The target is the chemotaxis protein CheY from Shewanella.

Target sequence: MRILIADDDKVSRNINRDILSLSGSVDAVVNGAEAVQIFKTALHENDPYELICLDISMPFFDGMYALEEIRSLERAKMISPEKSVKIVMVTSSSDRRDILNVRGKCNGYLLKPLSTGSMEKLLNRFKELKH

Starting nanobody, numbered sequentially along the chain: QVQLQESGGGLVQAGGSLRLSCAASGRTSNIIVIGWFRQAPGKEREFVAAIYLSLGVTNYADSVKGRFTISRDNAKNTVYLQMNSLKPEDTAVYYCAARVLYADGDVEIYWGQGTQVTVSS

Backbone model:
Amino acid sequence: MRILIADDDKVSRNINRDILSLSGSVDAVVNGAEAVQIFKTALHENDPYELICLDISMPFFDGMYALEEIRSLERAKMISPEKSVKIVMVTSSSDRRDILNVRGKCNGYLLKPLSTGSMEKLLNRFKELKH
Amino acid sequence: QVQLQESGGGLVQAGGSLRLSCAASGRTSNIIVIGWFRQAPGKEREFVAAIYLSLGVTNYADSVKGRFTISRDNAKNTVYLQMNSLKPEDTAVYYCAARVLYADGDVEIYWGQGTQVTVSS
Repeated sequence: MRILIADDDKVSRNINRDILSLSGSVDAVVNGAEAVQIFKTALHENDPYELICLDISMPFFDGMYALEEIRSLERAKMISPEKSVKIVMVTSSSDRRDILNVRGKCNGYLLKPLSTGSMEKLLNRFKELKH
Repeated sequence: QVQLQESGGGLVQAGGSLRLSCAASGRTSNIIVIGWFRQAPGKEREFVAAIYLSLGVTNYADSVKGRFTISRDNAKNTVYLQMNSLKPEDTAVYYCAARVLYADGDVEIYWGQGTQVTVSS
């Protein structure tokens, strides 16, 4: 599984990288603009990411910016919902407004700090949906 | 290690225009993003606009889309915010900010001193 994470906090980014490395190869970036760029490159190379974890709160180019841009790119390339990348939003708060803003656009929502348990539970849900 | 110098603030009537400048100096090679935040009296600081320097990709707050334009000069060390169709609600101290990525993976924000923009009705 090819996995991308975007998180501007070094400690959180390293923890999330370690957890997700149990499930695949992990690339990490520090903002939403880099996340969009590397997603585009992977798509052009025919080696697309299967999972993207976006921290919501990043300055300048946040997780919501990246979510909107990635989904827009998929629509422009006529990628079907079944073939679209799984996007999980990650946050340090359970702010209801953030959750409502991303509903219907992403595939999951997790609170920091991530754990192997919370990630495994989410990934199992994705496997069940494919079957 | 990065210094930011804002200029271009002032008083303007509603419907008018201003252009803010942010000059970056010091160790500028590690700057990945330059942008603008603003803070009105009694309010939290809010995002306005940003440019990702290597790609020229921009982002804007919804409240300023279509009215404000962020750009940079050829030297890559100066960023501009063109503010058109100004409203009294745009009255704030405008801060330039730079995001720096270090080789060890740390990311820092550097802030300018702020420049006052006042839009009279």

Every structure and binding outcome here is a computational prediction, and none comes from an assay.

## Round 1: N59D

The binder's N59, in CDR2, hydrogen-bonds to the backbone of target F60 and rests against F61 and Y65. What does N59D do? Predicted affinity decreases sharply from the template, the best design so far, and no reliable pose emerges. Aspartate probably fails because it cannot donate a hydrogen bond as the amide can.

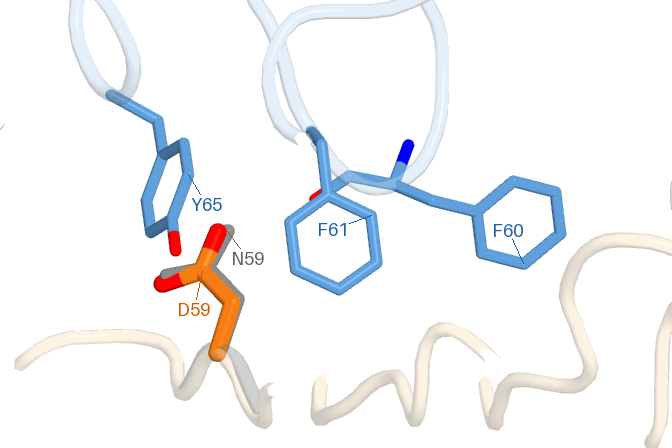
N59D overlaid on the template's pose near target F60, F61 and Y65, with the old side chain gray, the new orange and the target blue. Throughout, dashed lines are the polar contacts of just the one model drawn; the text follows the consensus of the predictions, so the two can differ.

## Round 2: T58E

Next door, T58 only grazes target F61 and Y65. Does T58E matter? The predicted effect is neutral, and the template stays. Glutamate makes the same faint contacts, suggesting a side chain largely outside the interface.

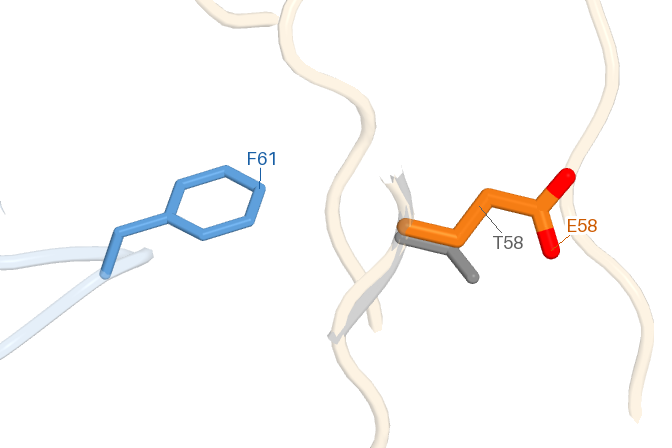
T58E beside target F61.

## Round 3: V57Y

The binder's V57 also brushes target F61 and Y65. What comes of V57Y? It greatly underperforms in silico, with no dependable pose. The large ring may not fit here.

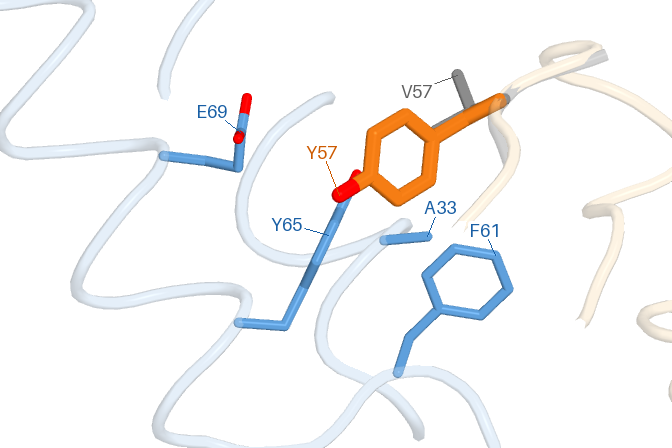
V57Y on the template's pose, with target A33, F61, Y65 and E69.

## Round 4: G35I/I51D

G35 in CDR1 lightly touches target F60, and I51 in CDR2 target F61. How does G35I/I51D fare? The pair ranks far worse, and its placement is uncertain. Isoleucine might crowd F60, or aspartate might disturb the nanobody's core; the two cannot be separated.

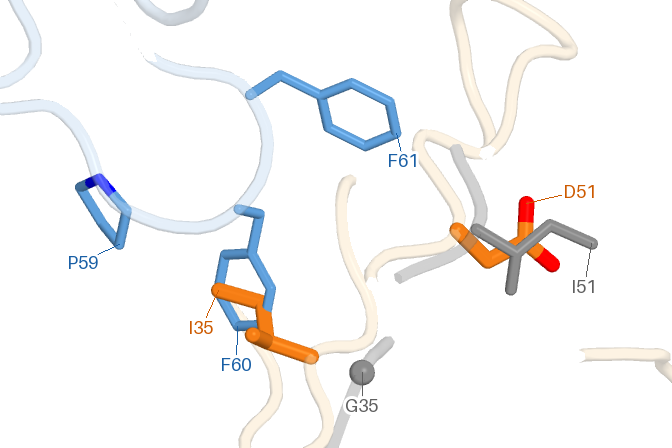
G35I/I51D on the template's pose, with target P59, F60 and F61.

## Round 5: N59L

What if N59L replaces the amide that bonds to target F60 and lies against F61 and Y65? The calculation strongly disfavors it and settles on no pose. Leucine, like aspartate, has roughly the right size but no side-chain donor, which again points to the hydrogen bond.

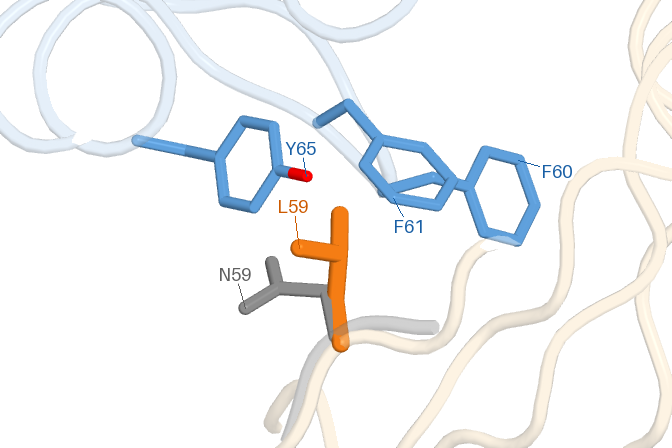
N59L on the template's pose, with target F60, F61 and Y65.

## Round 6: N59G/D104F

While N59 holds target F60, D104 in CDR3 meets target K10 through a salt bridge and a backbone hydrogen bond. What follows from N59G/D104F? The predicted effect is strongly negative, with no trustworthy pose. Losing N59 could be enough, so the value of D104 remains unclear.

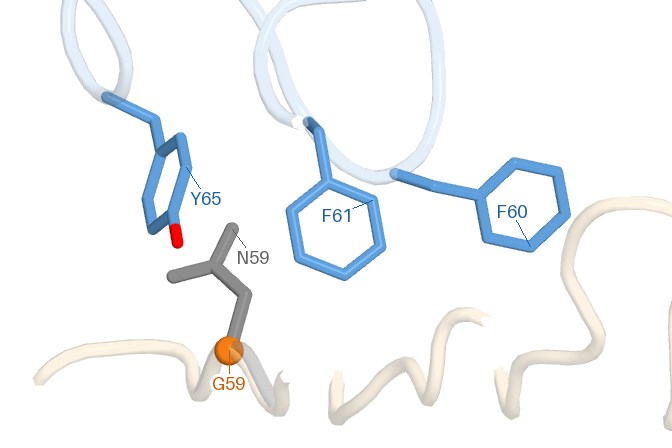
N59G on the template's pose, with target F60, F61 and Y65.

## Round 7: V33I

V33 in CDR1 sits against target F60 and F61. What does the extra carbon of V33I do? Predicted affinity increases, and this becomes the template. Isoleucine keeps both rings and also reaches target N31, probably filling spare room with nonpolar surface.

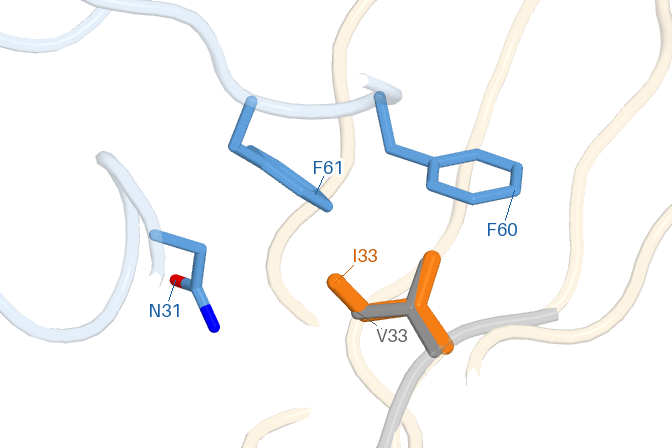
V33I with target N31, F60 and F61.

## Round 8: Y52Q/N59Y

Y52 in CDR2 touches target N31, A33, E34 and F61 and hydrogen-bonds to E34; N59 still bonds to F60. Where does Y52Q/N59Y land? It ranks far below the template, without a credible pose. Every replacement of N59 has fared this way, so Y52Q need not be responsible.

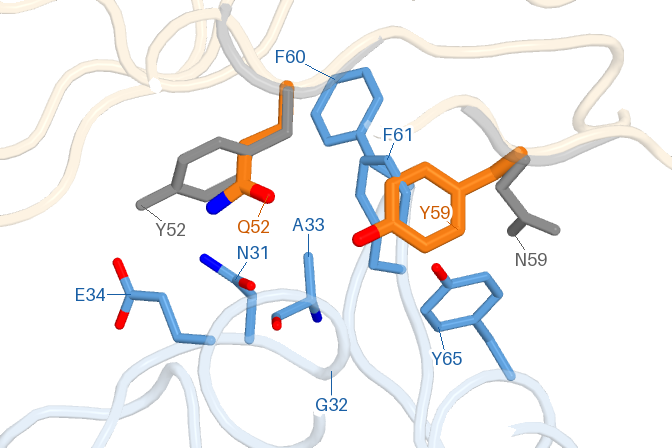
Y52Q/N59Y on the template's pose, with target N31, E34, F60, F61 and Y65.

## Round 9: G35M/I109Y

G35 skims target F60, while I109 in CDR3 leans on target P59 and F60. How does G35M/I109Y compare? Predicted affinity decreases steeply, and no convincing pose is found. Both changes add bulk near F60, so crowding is plausible, though neither is tested alone.

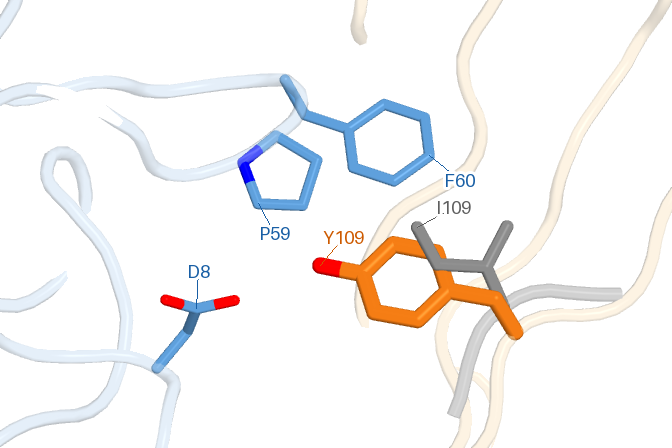
I109Y on the template's pose, with target D8, P59 and F60.

## Round 10: A98G

A98 in CDR3 makes only marginal contact with target F60. Does A98G register? It ranks about level, and the template is kept. Glycine has no consistent target contact, so the methyl group apparently contributes little.

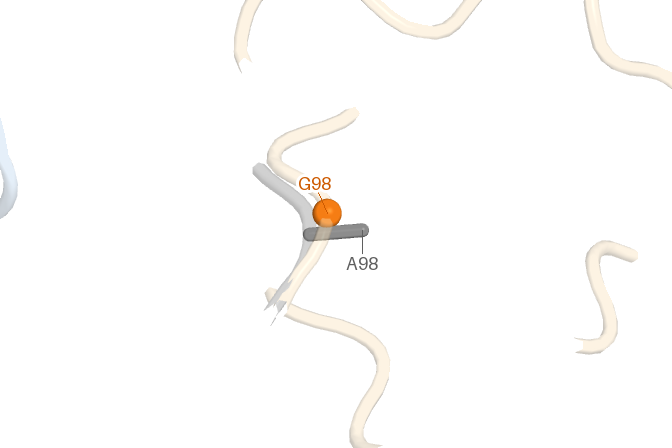
A98G, with no target residue close enough to draw.

## Round 11: L55E

L55 in CDR2 rests on target Q37. What happens with L55E? The variant is heavily disfavored by the calculation and cannot be placed reliably. The site may need a nonpolar side chain, and the nearby target E34 could repel a carboxylate.

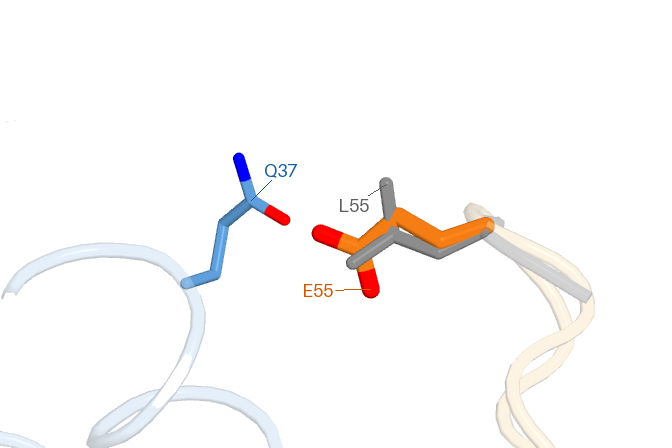
L55E on the template's pose, with target Q37.

## Round 12: T58M

T58 still just grazes target F61 and Y65. Does the longer, nonpolar side chain of T58M make a difference? The two designs perform alike in silico, so the template stands. Contacts remain faint, as with glutamate, suggesting a tolerant position.

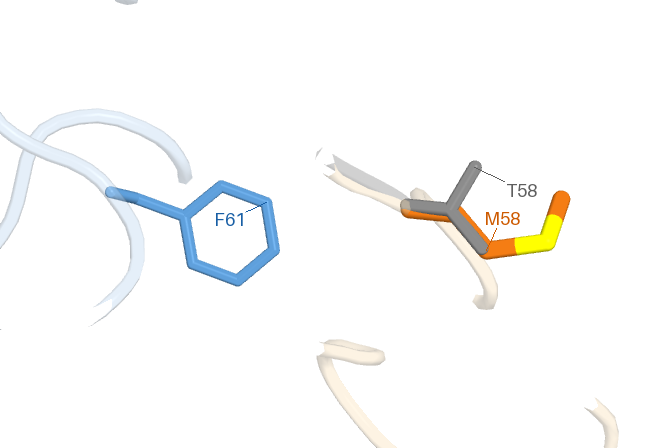
T58M beside target F61.

## Round 13: Y52A/I109T

Y52 spans target N31, A33, E34 and F61, with its hydrogen bond to E34, and I109 covers target P59 and F60. What results from Y52A/I109T? The pair outperforms the template in silico and replaces it.

A52 touches only F61, and T109 has no lasting contact. The binder's L55 gains target A33 and E34, while its V107 loses target D8. Smaller side chains may let the loops settle differently, but the contacts do not clearly explain the gain, and neither change can claim it alone.

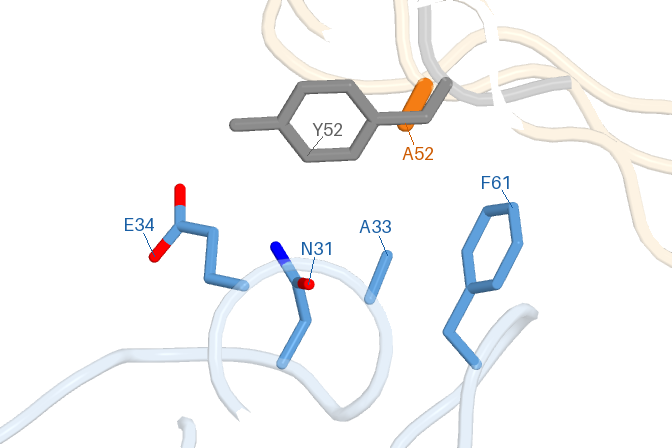
Y52A with target N31, A33, E34 and F61.

## Round 14: R99Q

R99 in CDR3 forms a salt bridge with target D8 and lies along P59 and F60. What does R99Q bring? The predicted effect is positive, and the change is carried forward. Glutamine stays on F60 and hydrogen-bonds to target N31, while the binder's T109 now reaches F60. A shorter, neutral side chain probably suits this partly nonpolar spot better than a charge that is costly to bury.

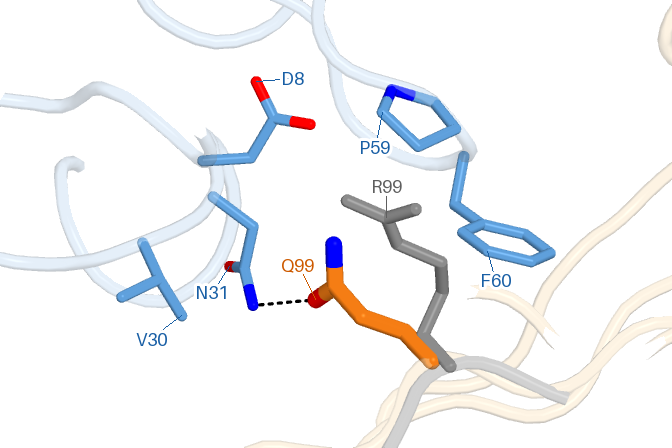
R99Q with target D8, V30, N31, P59 and F60.

## Round 15: I33R

The binder's I33 nestles against target N31, F60 and F61. How does I33R do? Predicted affinity decreases greatly. Arginine keeps N31 and F60 and gains a salt bridge to target D62, but it leaves F61, as do the binder's A50 and A52, and T109 loses F60. The ion pair apparently cannot repay the disrupted aromatic packing.

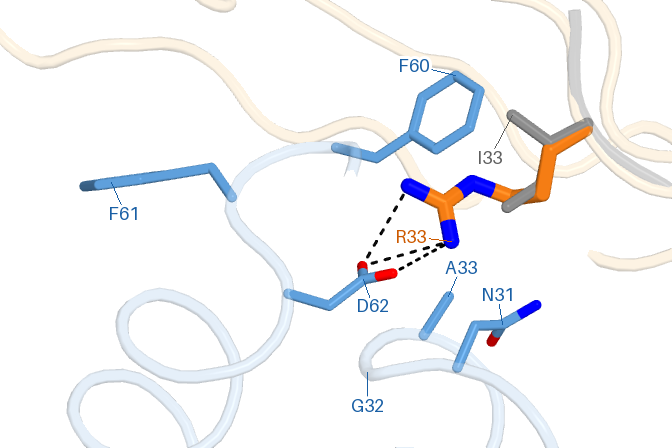
I33R with target N31, F60, F61 and D62.

## Round 16: I33E

And the opposite charge, I33E, among the same target N31, F60 and F61? It ranks worse, though less severely than arginine. Glutamate keeps all three contacts and hydrogen-bonds to N31, but the binder's Q99 loses its own bond to N31 and T109 loses F60. Either charge seems poorly suited to lying against these rings.

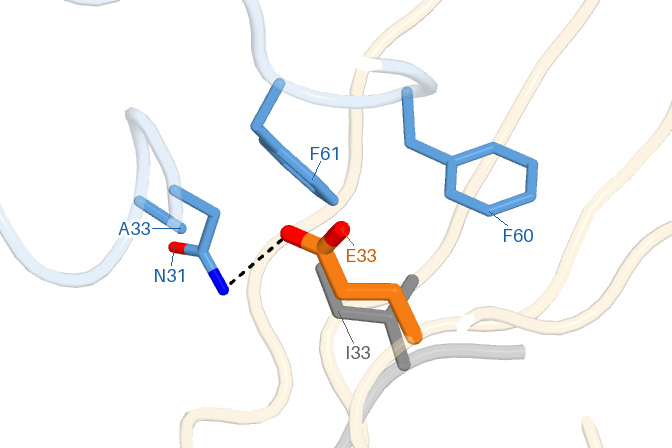
I33E with target N31, A33, F60 and F61.

## Round 17: V57S/L101I

V57 now rests on target F61, and L101 in CDR3 on target V30. What does V57S/L101I do? Predicted affinity is essentially unchanged, and the pair is not adopted. Both contacts persist, which fits the idea that tyrosine's trouble at binder position 57 is its size.

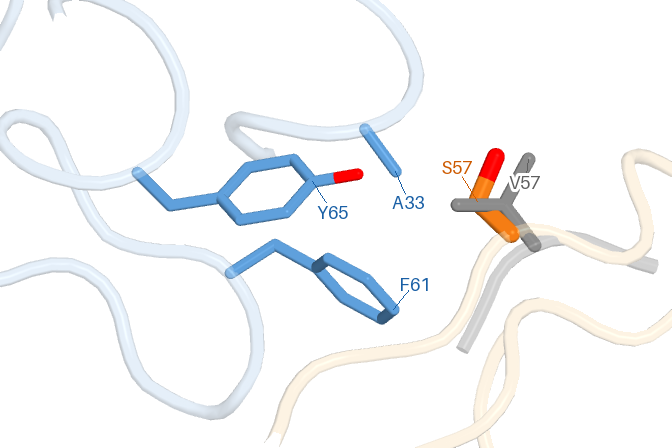
V57S with target A33, F61 and Y65.

## Round 18: I32T

I32 in CDR1 brushes target V30, N31 and E34. Does I32T shift anything? The calculation shows no real preference, and the template remains. Threonine grazes only N31, so the lost contacts probably count for little.

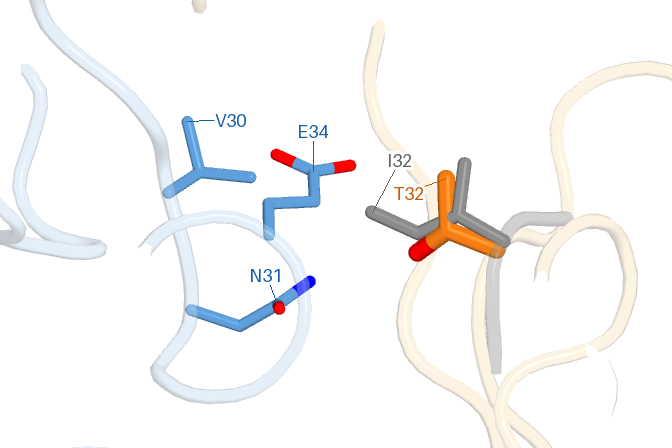
I32T with target V30, N31 and E34.

## What the target wants

The best design carries V33I/Y52A/R99Q/I109T and ranks far better than the start, with a confidently predicted interface.

Final sequence: QVQLQESGGGLVQAGGSLRLSCAASGRTSNIIIIGWFRQAPGKEREFVAAIALSLGVTNYADSVKGRFTISRDNAKNTVYLQMNSLKPEDTAVYYCAAQVLYADGDVETYWGQGTQVTVSS

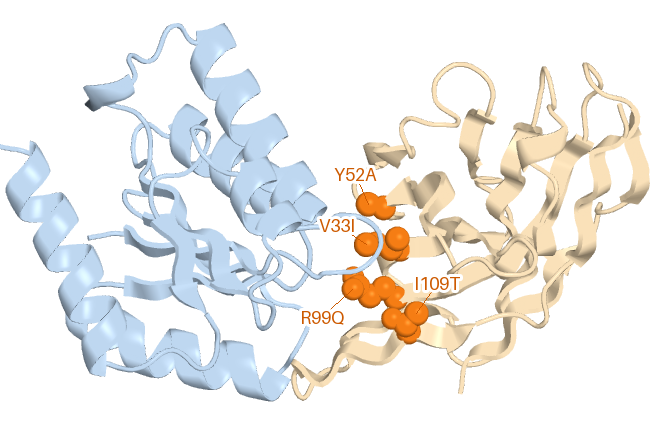
The final complex, with the target pale blue, the binder pale orange and side chains that differ from the start as orange spheres.

What, then, do the predictions favor? Chiefly a close, uncharged fit around the target's loop residues F60 and F61. The binder's I33, A50, A52, V57 and A97, with framework F37 and F47, supply the nonpolar lining, and T109 adds contact with F60. Isoleucine is the best side chain tried at position 33.

The calculation also favors two binder amides: N59, bonding to the backbone of target F60, and Q99, bonding to target N31. Around them, binder L55 covers target A33 and Q37, and L101 and V107 cover target V30. Binder D104 and G105 hold target K10 and R13, although neither is tested alone. Binder positions 32, 58 and 98 tolerate the changes tried.

The predictions argue against replacing the binder's N59, placing a charge at 33 or an acid at 55, and putting a large ring at 57. Bulk at 35 is suspect too, though it appears only in paired changes. Salt bridges deserve no automatic preference: in these models, a snug, neutral fit against the two phenylalanines appears to matter more.